# Nanobody variants against a putative bacterial pre-16S rRNA nuclease

Target, the putative pre-16S rRNA nuclease: MIVLALDPGSRRVGVALSDPGGSFAFPQPPIEVTAGDGHLAAIARLVAERQVERIVVGLPIGLDGREGPAAKSARRFAAAVERATGRPVELFDERFTTTQAHREMIAAGRKRKHRRGAVDSAAAALLLESWLAARQEPHP

Starting nanobody, numbered sequentially along the chain: EVQLVESGGGLVQAGGSLRLFCAASGFPVGFHMMAWLRQAPGKRREWVALILILGRTRYADSVKDRFTISRDNAKNTVSLQMNSLKPEDTAIYFCARAITYDEWLWGQGTQVTVSS

Folding the sequences together gives this model.
Amino acid sequence: MIVLALDPGSRRVGVALSDPGGSFAFPQPPIEVTAGDGHLAAIARLVAERQVERIVVGLPIGLDGREGPAAKSARRFAAAVERATGRPVELFDERFTTTQAHREMIAAGRKRKHRRGAVDSAAAALLLESWLAARQEPHP
Amino acid sequence: EVQLVESGGGLVQAGGSLRLFCAASGFPVGFHMMAWLRQAPGKRREWVALILILGRTRYADSVKDRFTISRDNAKNTVSLQMNSLKPEDTAIYFCARAITYDEWLWGQGTQVTVSS
């Protein structure tokens, strides 16, 4: 199954797609956020063109298990995406998506001269790879 | 400009070892699935080893337990350690970055020749 991961930001939505077998995560060009919800239409087109079966959105819960404004914003975004695409959207707890080392690598990359789109989808790809790994039972 | 440059190829005796390097520019290797592939004369290009974004690795059965893919995010490089080399490992070896499951960015390749 092809799975789409979305990492919403204020200016861009990070994008990652799986392969048809659902084994690997591939960062894609981000989608720009526009007035009038043009980014939701762009997401719907991507879903139709790539035959996406499931969508994953990161749920940013604090380490104490509490939901703040970012988690509420993610839930609103997920609902909007579900309406726009007609596909099931899963919120995936970001506390389970990356190691501390990977989080630090993303943060360091965003602070350096890598403000371009190459880094914008890194978080979506890490989210998707983590989600795929959690669903693949690695034990015999 | 996105670019992959392989190095470290050469002539080696069967049973020997060789380490290949891939220098990447224009993107951080730690945020992409990276691979080594090879193409022997008259054969199709085949995958050899993968390293996923989170660092898990996969290997073709023909090289499992002999080859090791690794990544150095600080130097922005990917390496392939090749041990117990056989004549059938003779090929041009390519470093690759996945764009999609069926679209890859390739380097120019480096020749590995294993003599008996």
């Amino acid at each position: 199954m092809i799975v789409l991961a979305l990492d919403p930001g204020s200016r861009r939505v990070g994008v990652a797609l799986s392969d048809p077998g659902g084994s690997f995560a591939f960062p894609q060009p981000p989608i720009e956020v526009t007035a009038g919800d043009g980014h939701l239409a762009a997401i719907a087109r991507l879903v139709a063109e790539r035959q996406v079966e499931r969508i994953v959105v990161g749920l940013p819960i604090g380490l104490d298990g509490r939901e703040g404004p970012a988690a509420k914003s993610a839930r609103r975004f997920a609902a909007a995406v579900e309406r726009a695409t007609g596909r099931p959207v899963e919120l995936f707890d970001e506390r389970f998506t990356t190691t501390q080392a990977h989080r630090e690598m993303i943060a360091a990359g965003r602070k350096r001269k890598h403000r371009r789109g190459a880094v914008d989808s890194a978080a979506a790809a890490l989210l998707l790879e983590s989600w795929l790994a959690a669903r693949q039972e690695p034990h015999p | 400009e996105v670019q992959l440059v392989e190095s470290g190829g050469g002539l080696v005796q069967a049973g020997g070892s060789l380490r290949l390097f891939c220098a990447a520019s224009g993107f951080p290797v730690g945020f992409h699935m990276m691979a080594w592939l090879r193409q022997a004369p008259g054969k199709r290009r085949e995958w050899v080893a993968l390293i996923l974004i989170l660092g898990r690795t996969r290997y073709a059965d023909s090289v499992k337990d002999r080859f090791t893919i690794s990544r150095d995010n600080a130097k922005n490089t990917v390496s392939l350690q090749m041990n117990s080399l056989k004549p059938e490992d003779t090929a041009i070896y390519f470093c690759a970055r996945a764009i999609t499951y069926d679209e890859w960015l390739w380097g120019q390749g480096t020749q590995v020749t294993v003599s008996s």

All structures and binding outcomes here are computed predictions, not measurements.

## His32→Tyr

This variant is predicted to bind on par with the reference, the best design so far, which here is the starting nanobody. His32 in the binder's CDR1 lies against target Pro27. Tyrosine keeps that contact, and its larger ring finds no new partner.

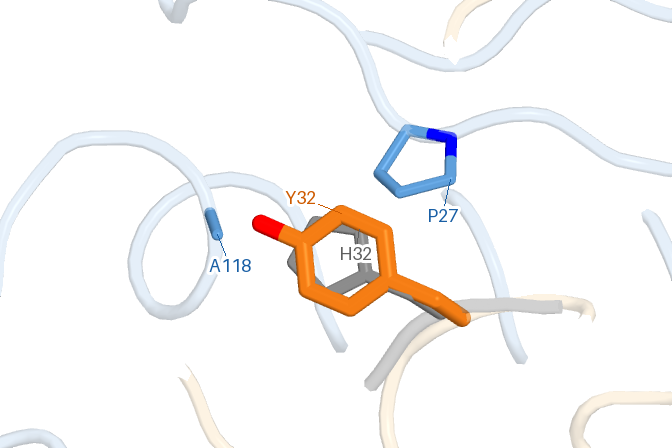
His32→Tyr near target Pro27 and Ala118, with the old side chain in gray, the new one in orange and target residues in blue. These views use one predicted model apiece and draw its polar contacts as dashes; the discussion ignores those that don't recur across predictions.

## Phe31→Ile

In predicted binding, Phe31→Ile matches the reference. Phe31 in CDR1 rests on a hydrophobic patch formed by target Met105, Ile106, Val119 and Ala122. The smaller isoleucine holds only Val119 and Ala122, which suggests that partial coverage of the patch can suffice.

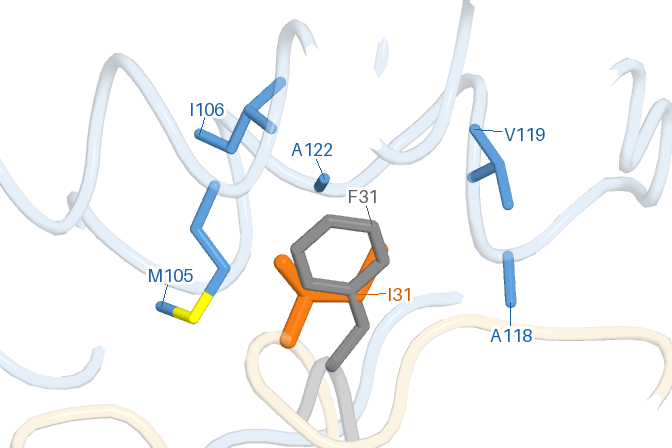
Phe31→Ile with target Met105, Ile106, Val119 and Ala122.

## Thr100→Ser

Carrying Thr100→Ser, the binder is expected to attach about as firmly as the reference. Thr100 in CDR3 only grazes target Phe26, Gln28 and Arg50, and serine just brushes Phe26. The lost methyl group apparently contributes little.

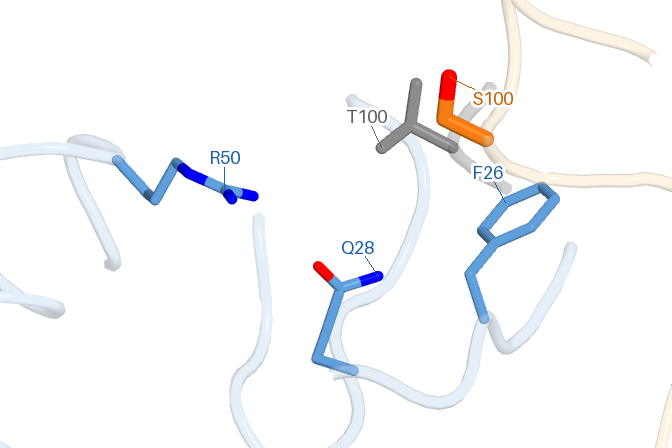
Thr100→Ser with target Phe26, Gln28 and Arg50.

## Glu103→Ala

With Glu103→Ala, the modelled binder holds the target about as tightly as the reference does. Neither residue makes lasting contact with the target from this CDR3 position, which probably explains why the charge is dispensable.

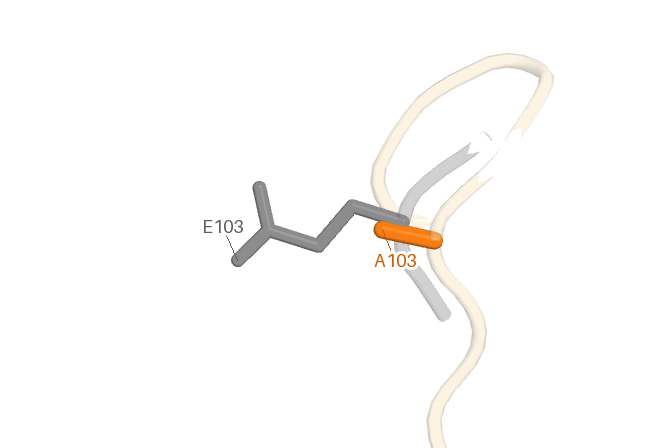
Glu103→Ala, with no target residue close enough to be drawn.

## Tyr101→Gly

The Tyr101→Gly variant is expected to show binding level with the reference. Tyr101 in CDR3 sits against target Asp19, Pro20 and Phe26, whereas glycine keeps only a faint touch on Phe26. Despite its contacts, the tyrosine seems to bring little net benefit.

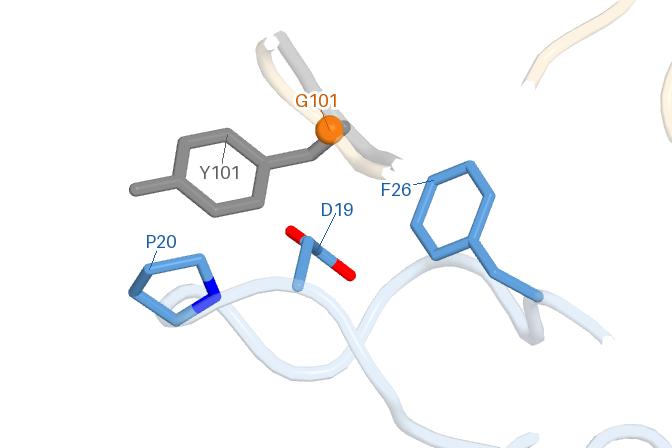
Tyr101→Gly with target Asp19, Pro20 and Phe26.

## Leu52→Phe

Leu52→Phe falls far below the reference in predicted binding. Leu52 in CDR2 fits against target Phe24 in a loop and Glu129 on a helix. With phenylalanine, the complex cannot be modelled reliably, so there are no new contacts to compare. A plausible inference is that the rigid ring is too bulky for the space leucine fills.

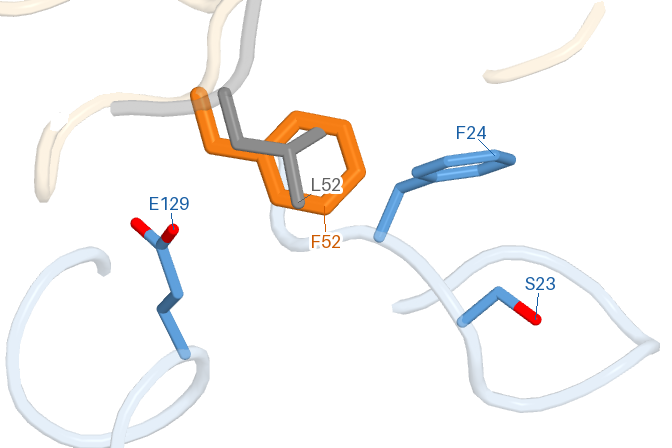
Leu52→Phe with target Ser23, Phe24 and Glu129.

## Tyr101→Val

Carrying Tyr101→Val, the binder is predicted to attach as firmly as the reference. Valine keeps the tyrosine's contacts with target Asp19 and Phe26 but gives up Pro20. As with glycine, removing the ring has no evident cost.

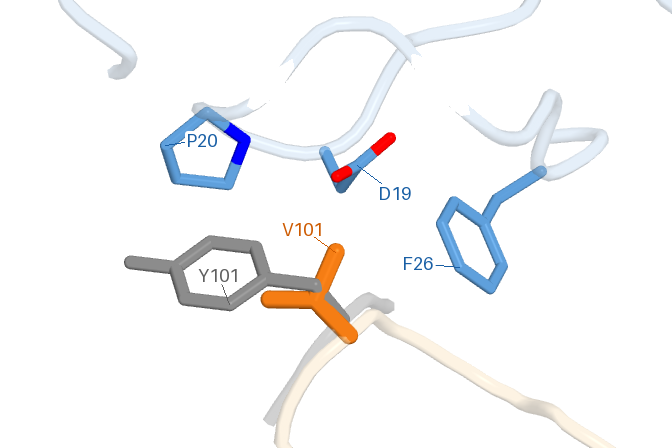
Tyr101→Val with target Asp19, Pro20 and Phe26.

## Phe31→Met

With Phe31→Met, the binder appears in the prediction to bind less tightly than the reference. No dependable binding arrangement emerges to compare with phenylalanine's seat on target Met105, Ile106, Val119 and Ala122. Since isoleucine is tolerated, losing the ring is not explanation enough. Methionine's flexible, unbranched chain may settle less well on this patch.

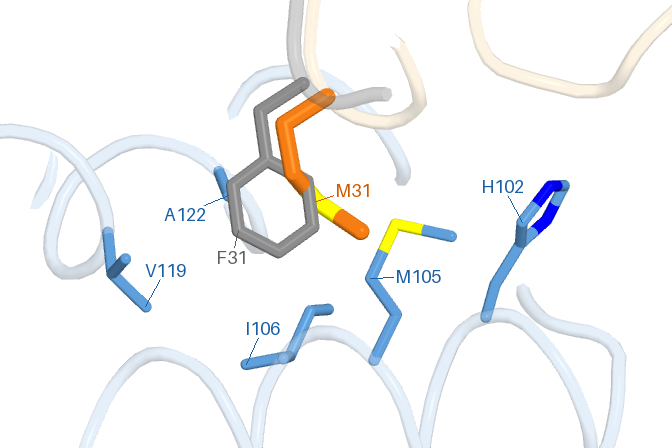
Phe31→Met with target His102, Met105, Ile106, Val119 and Ala122.

## His32→Gly

This variant is expected to bind about as well as the reference. Glycine gives up the histidine's contact with target Pro27 and forms no stable one of its own. Touching Pro27 alone therefore seems to be worth little at this position.

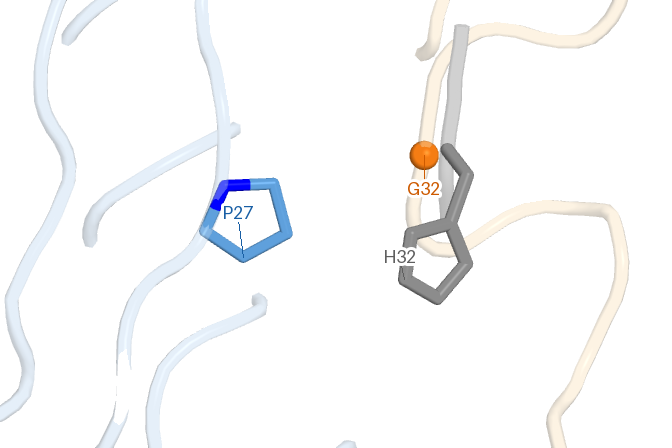
His32→Gly with target Pro27.

## Met33→Phe

In computed binding, Met33→Phe underperforms the reference. Met33 in CDR1 nestles against the rings of target Phe24 and Phe26, while the variant yields no trustworthy model of the complex. Methionine can bend to fit aromatic neighbors, and a stiff, wider ring may be unable to.

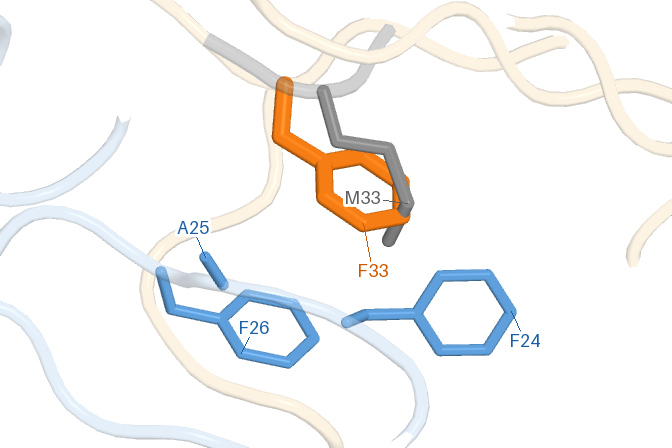
Met33→Phe with target Phe24, Ala25 and Phe26.

## His32→Phe

Carrying His32→Phe, the binder is predicted to attach more firmly, and this variant becomes the reference. Histidine reaches only target Pro27, whereas phenylalanine also meets Ala118 and Val119. A wholly nonpolar ring probably suits this hydrophobic surface. Tyrosine gives neither the added contacts nor the gain, perhaps because its hydroxyl is awkward to bury there.

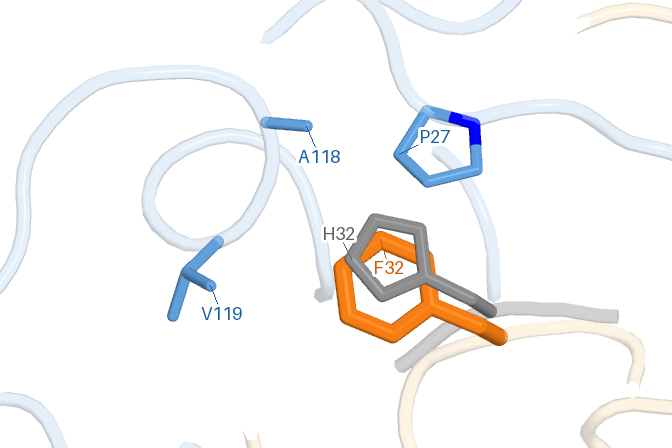
His32→Phe with target Pro27, Ala118 and Val119.

## Tyr101→Ile

With Tyr101→Ile added to His32→Phe, the modelled binder holds the target more tightly, and it becomes the new reference. Isoleucine keeps target Asp19 and Phe26 and trades Pro20 for Phe24. Elsewhere, binder Ile53 gains a contact with target Leu126.

Isoleucine may help by reaching both target phenylalanines, which tyrosine, glycine and the shorter valine do not. Those residues were compared with His32 still present, however, so the backgrounds differ.

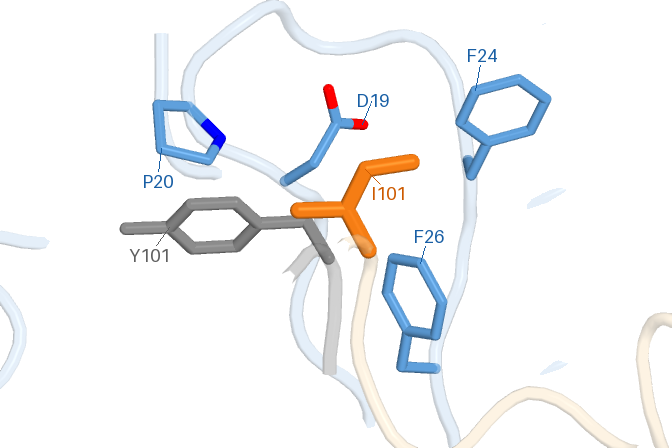
Tyr101→Ile with target Asp19, Pro20, Phe24 and Phe26.

## Ala98→Pro

The Ala98→Pro variant is predicted to show far stronger binding and takes over as the reference, retaining Phe32 and Ile101. Ala98 in CDR3 touches target Phe26, and proline covers both Phe26 and Pro27 on the same strand.

Other contacts shift too. Binder Phe32 exchanges target Ala118 for Ala122, and binder Thr100 settles against target Pro29. Binder Ile101 leaves target Asp19 and gains a backbone hydrogen bond with target Gln28, while binder Pro28 loses target Val119. Proline restricts backbone motion, so the gain may come from holding CDR3 in a suitable shape as well as from the added nonpolar contact.

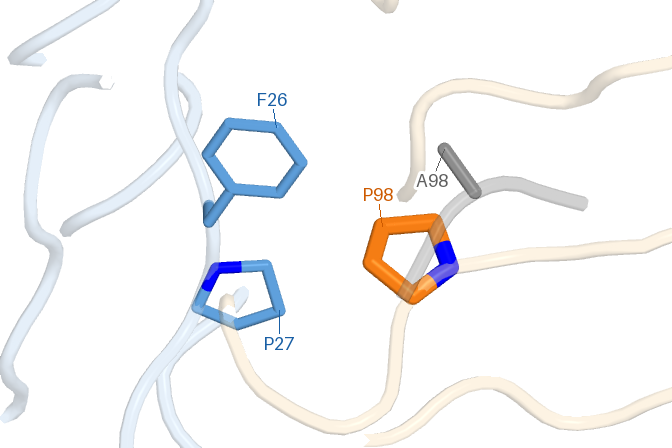
Ala98→Pro with target Phe26 and Pro27.

## Phe31→Tyr

In predicted binding, Phe31→Tyr is level with the reference, which keeps Phe31. That residue now covers target Met105, Ile106, Gly109, Val119 and Ala122. Tyrosine loses Ile106 and Gly109 but holds the rest, apparently enough to leave the outcome unchanged.

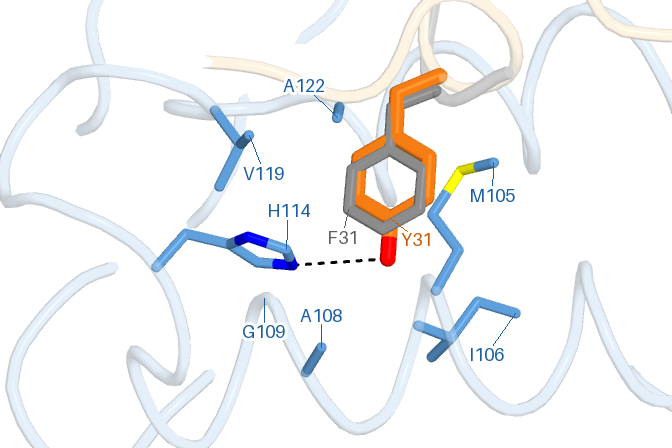
Phe31→Tyr with target Met105, Ile106, Gly109, Val119 and Ala122.

## Phe31→Val

Carrying Phe31→Val, the binder is expected to attach with about equal firmness, so the reference stays. Valine keeps target Met105, Ile106 and Ala122 but loses Gly109 and Val119. Binder Pro28 picks up both of those, and binder Ile53 gains a backbone hydrogen bond with target His102. These adjustments may compensate for the smaller side chain.

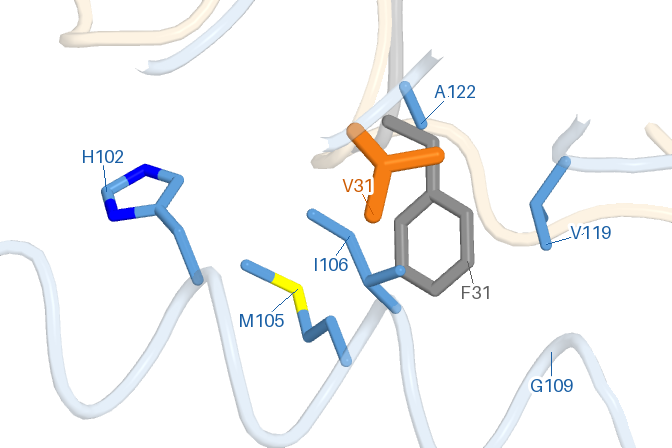
Phe31→Val with target His102, Met105, Ile106, Gly109, Val119 and Ala122.

## Final design

The best design overall carries His32→Phe + Ala98→Pro + Tyr101→Ile. It is predicted to bind far better than the starting nanobody, and its interface is modelled with confidence.

Final sequence: EVQLVESGGGLVQAGGSLRLFCAASGFPVGFFMMAWLRQAPGKRREWVALILILGRTRYADSVKDRFTISRDNAKNTVSLQMNSLKPEDTAIYFCARPITIDEWLWGQGTQVTVSS

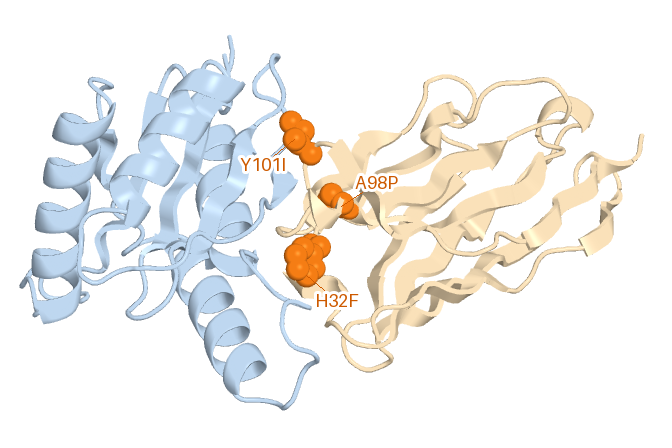
The whole final complex, with the target in pale blue, the binder in pale orange and side chains that differ from the start as orange spheres.

## What the target wants from a binder

The predictions favor well-fitted nonpolar side chains around target Phe24, Phe26 and Pro27. Binder Met33, Leu52, Pro98 and Ile101 all lie on this stretch, with proline at 98 giving the largest predicted gain. At 101, isoleucine is favored over tyrosine.

They also favor phenylalanine at binder position 32, bridging target Pro27 to Val119 and Ala122. Position 31 covers the adjoining patch around target Met105 and Ile106, where aromatic or beta-branched nonpolar side chains fare about equally.

In the final model, binder Ile53 and Leu54 lie along the target helix bearing Leu126 and Glu129, making backbone hydrogen bonds with Glu129. Binder Arg56 and Asp102 form salt bridges with target Glu137 and Arg50, respectively. These binder positions were not varied, so their preferences are untested.

The replacements to avoid, by these predictions, are phenylalanine at binder position 52 above all, phenylalanine at 33 and methionine at 31. Serine at 100 and alanine at 103 make little difference in the starting design.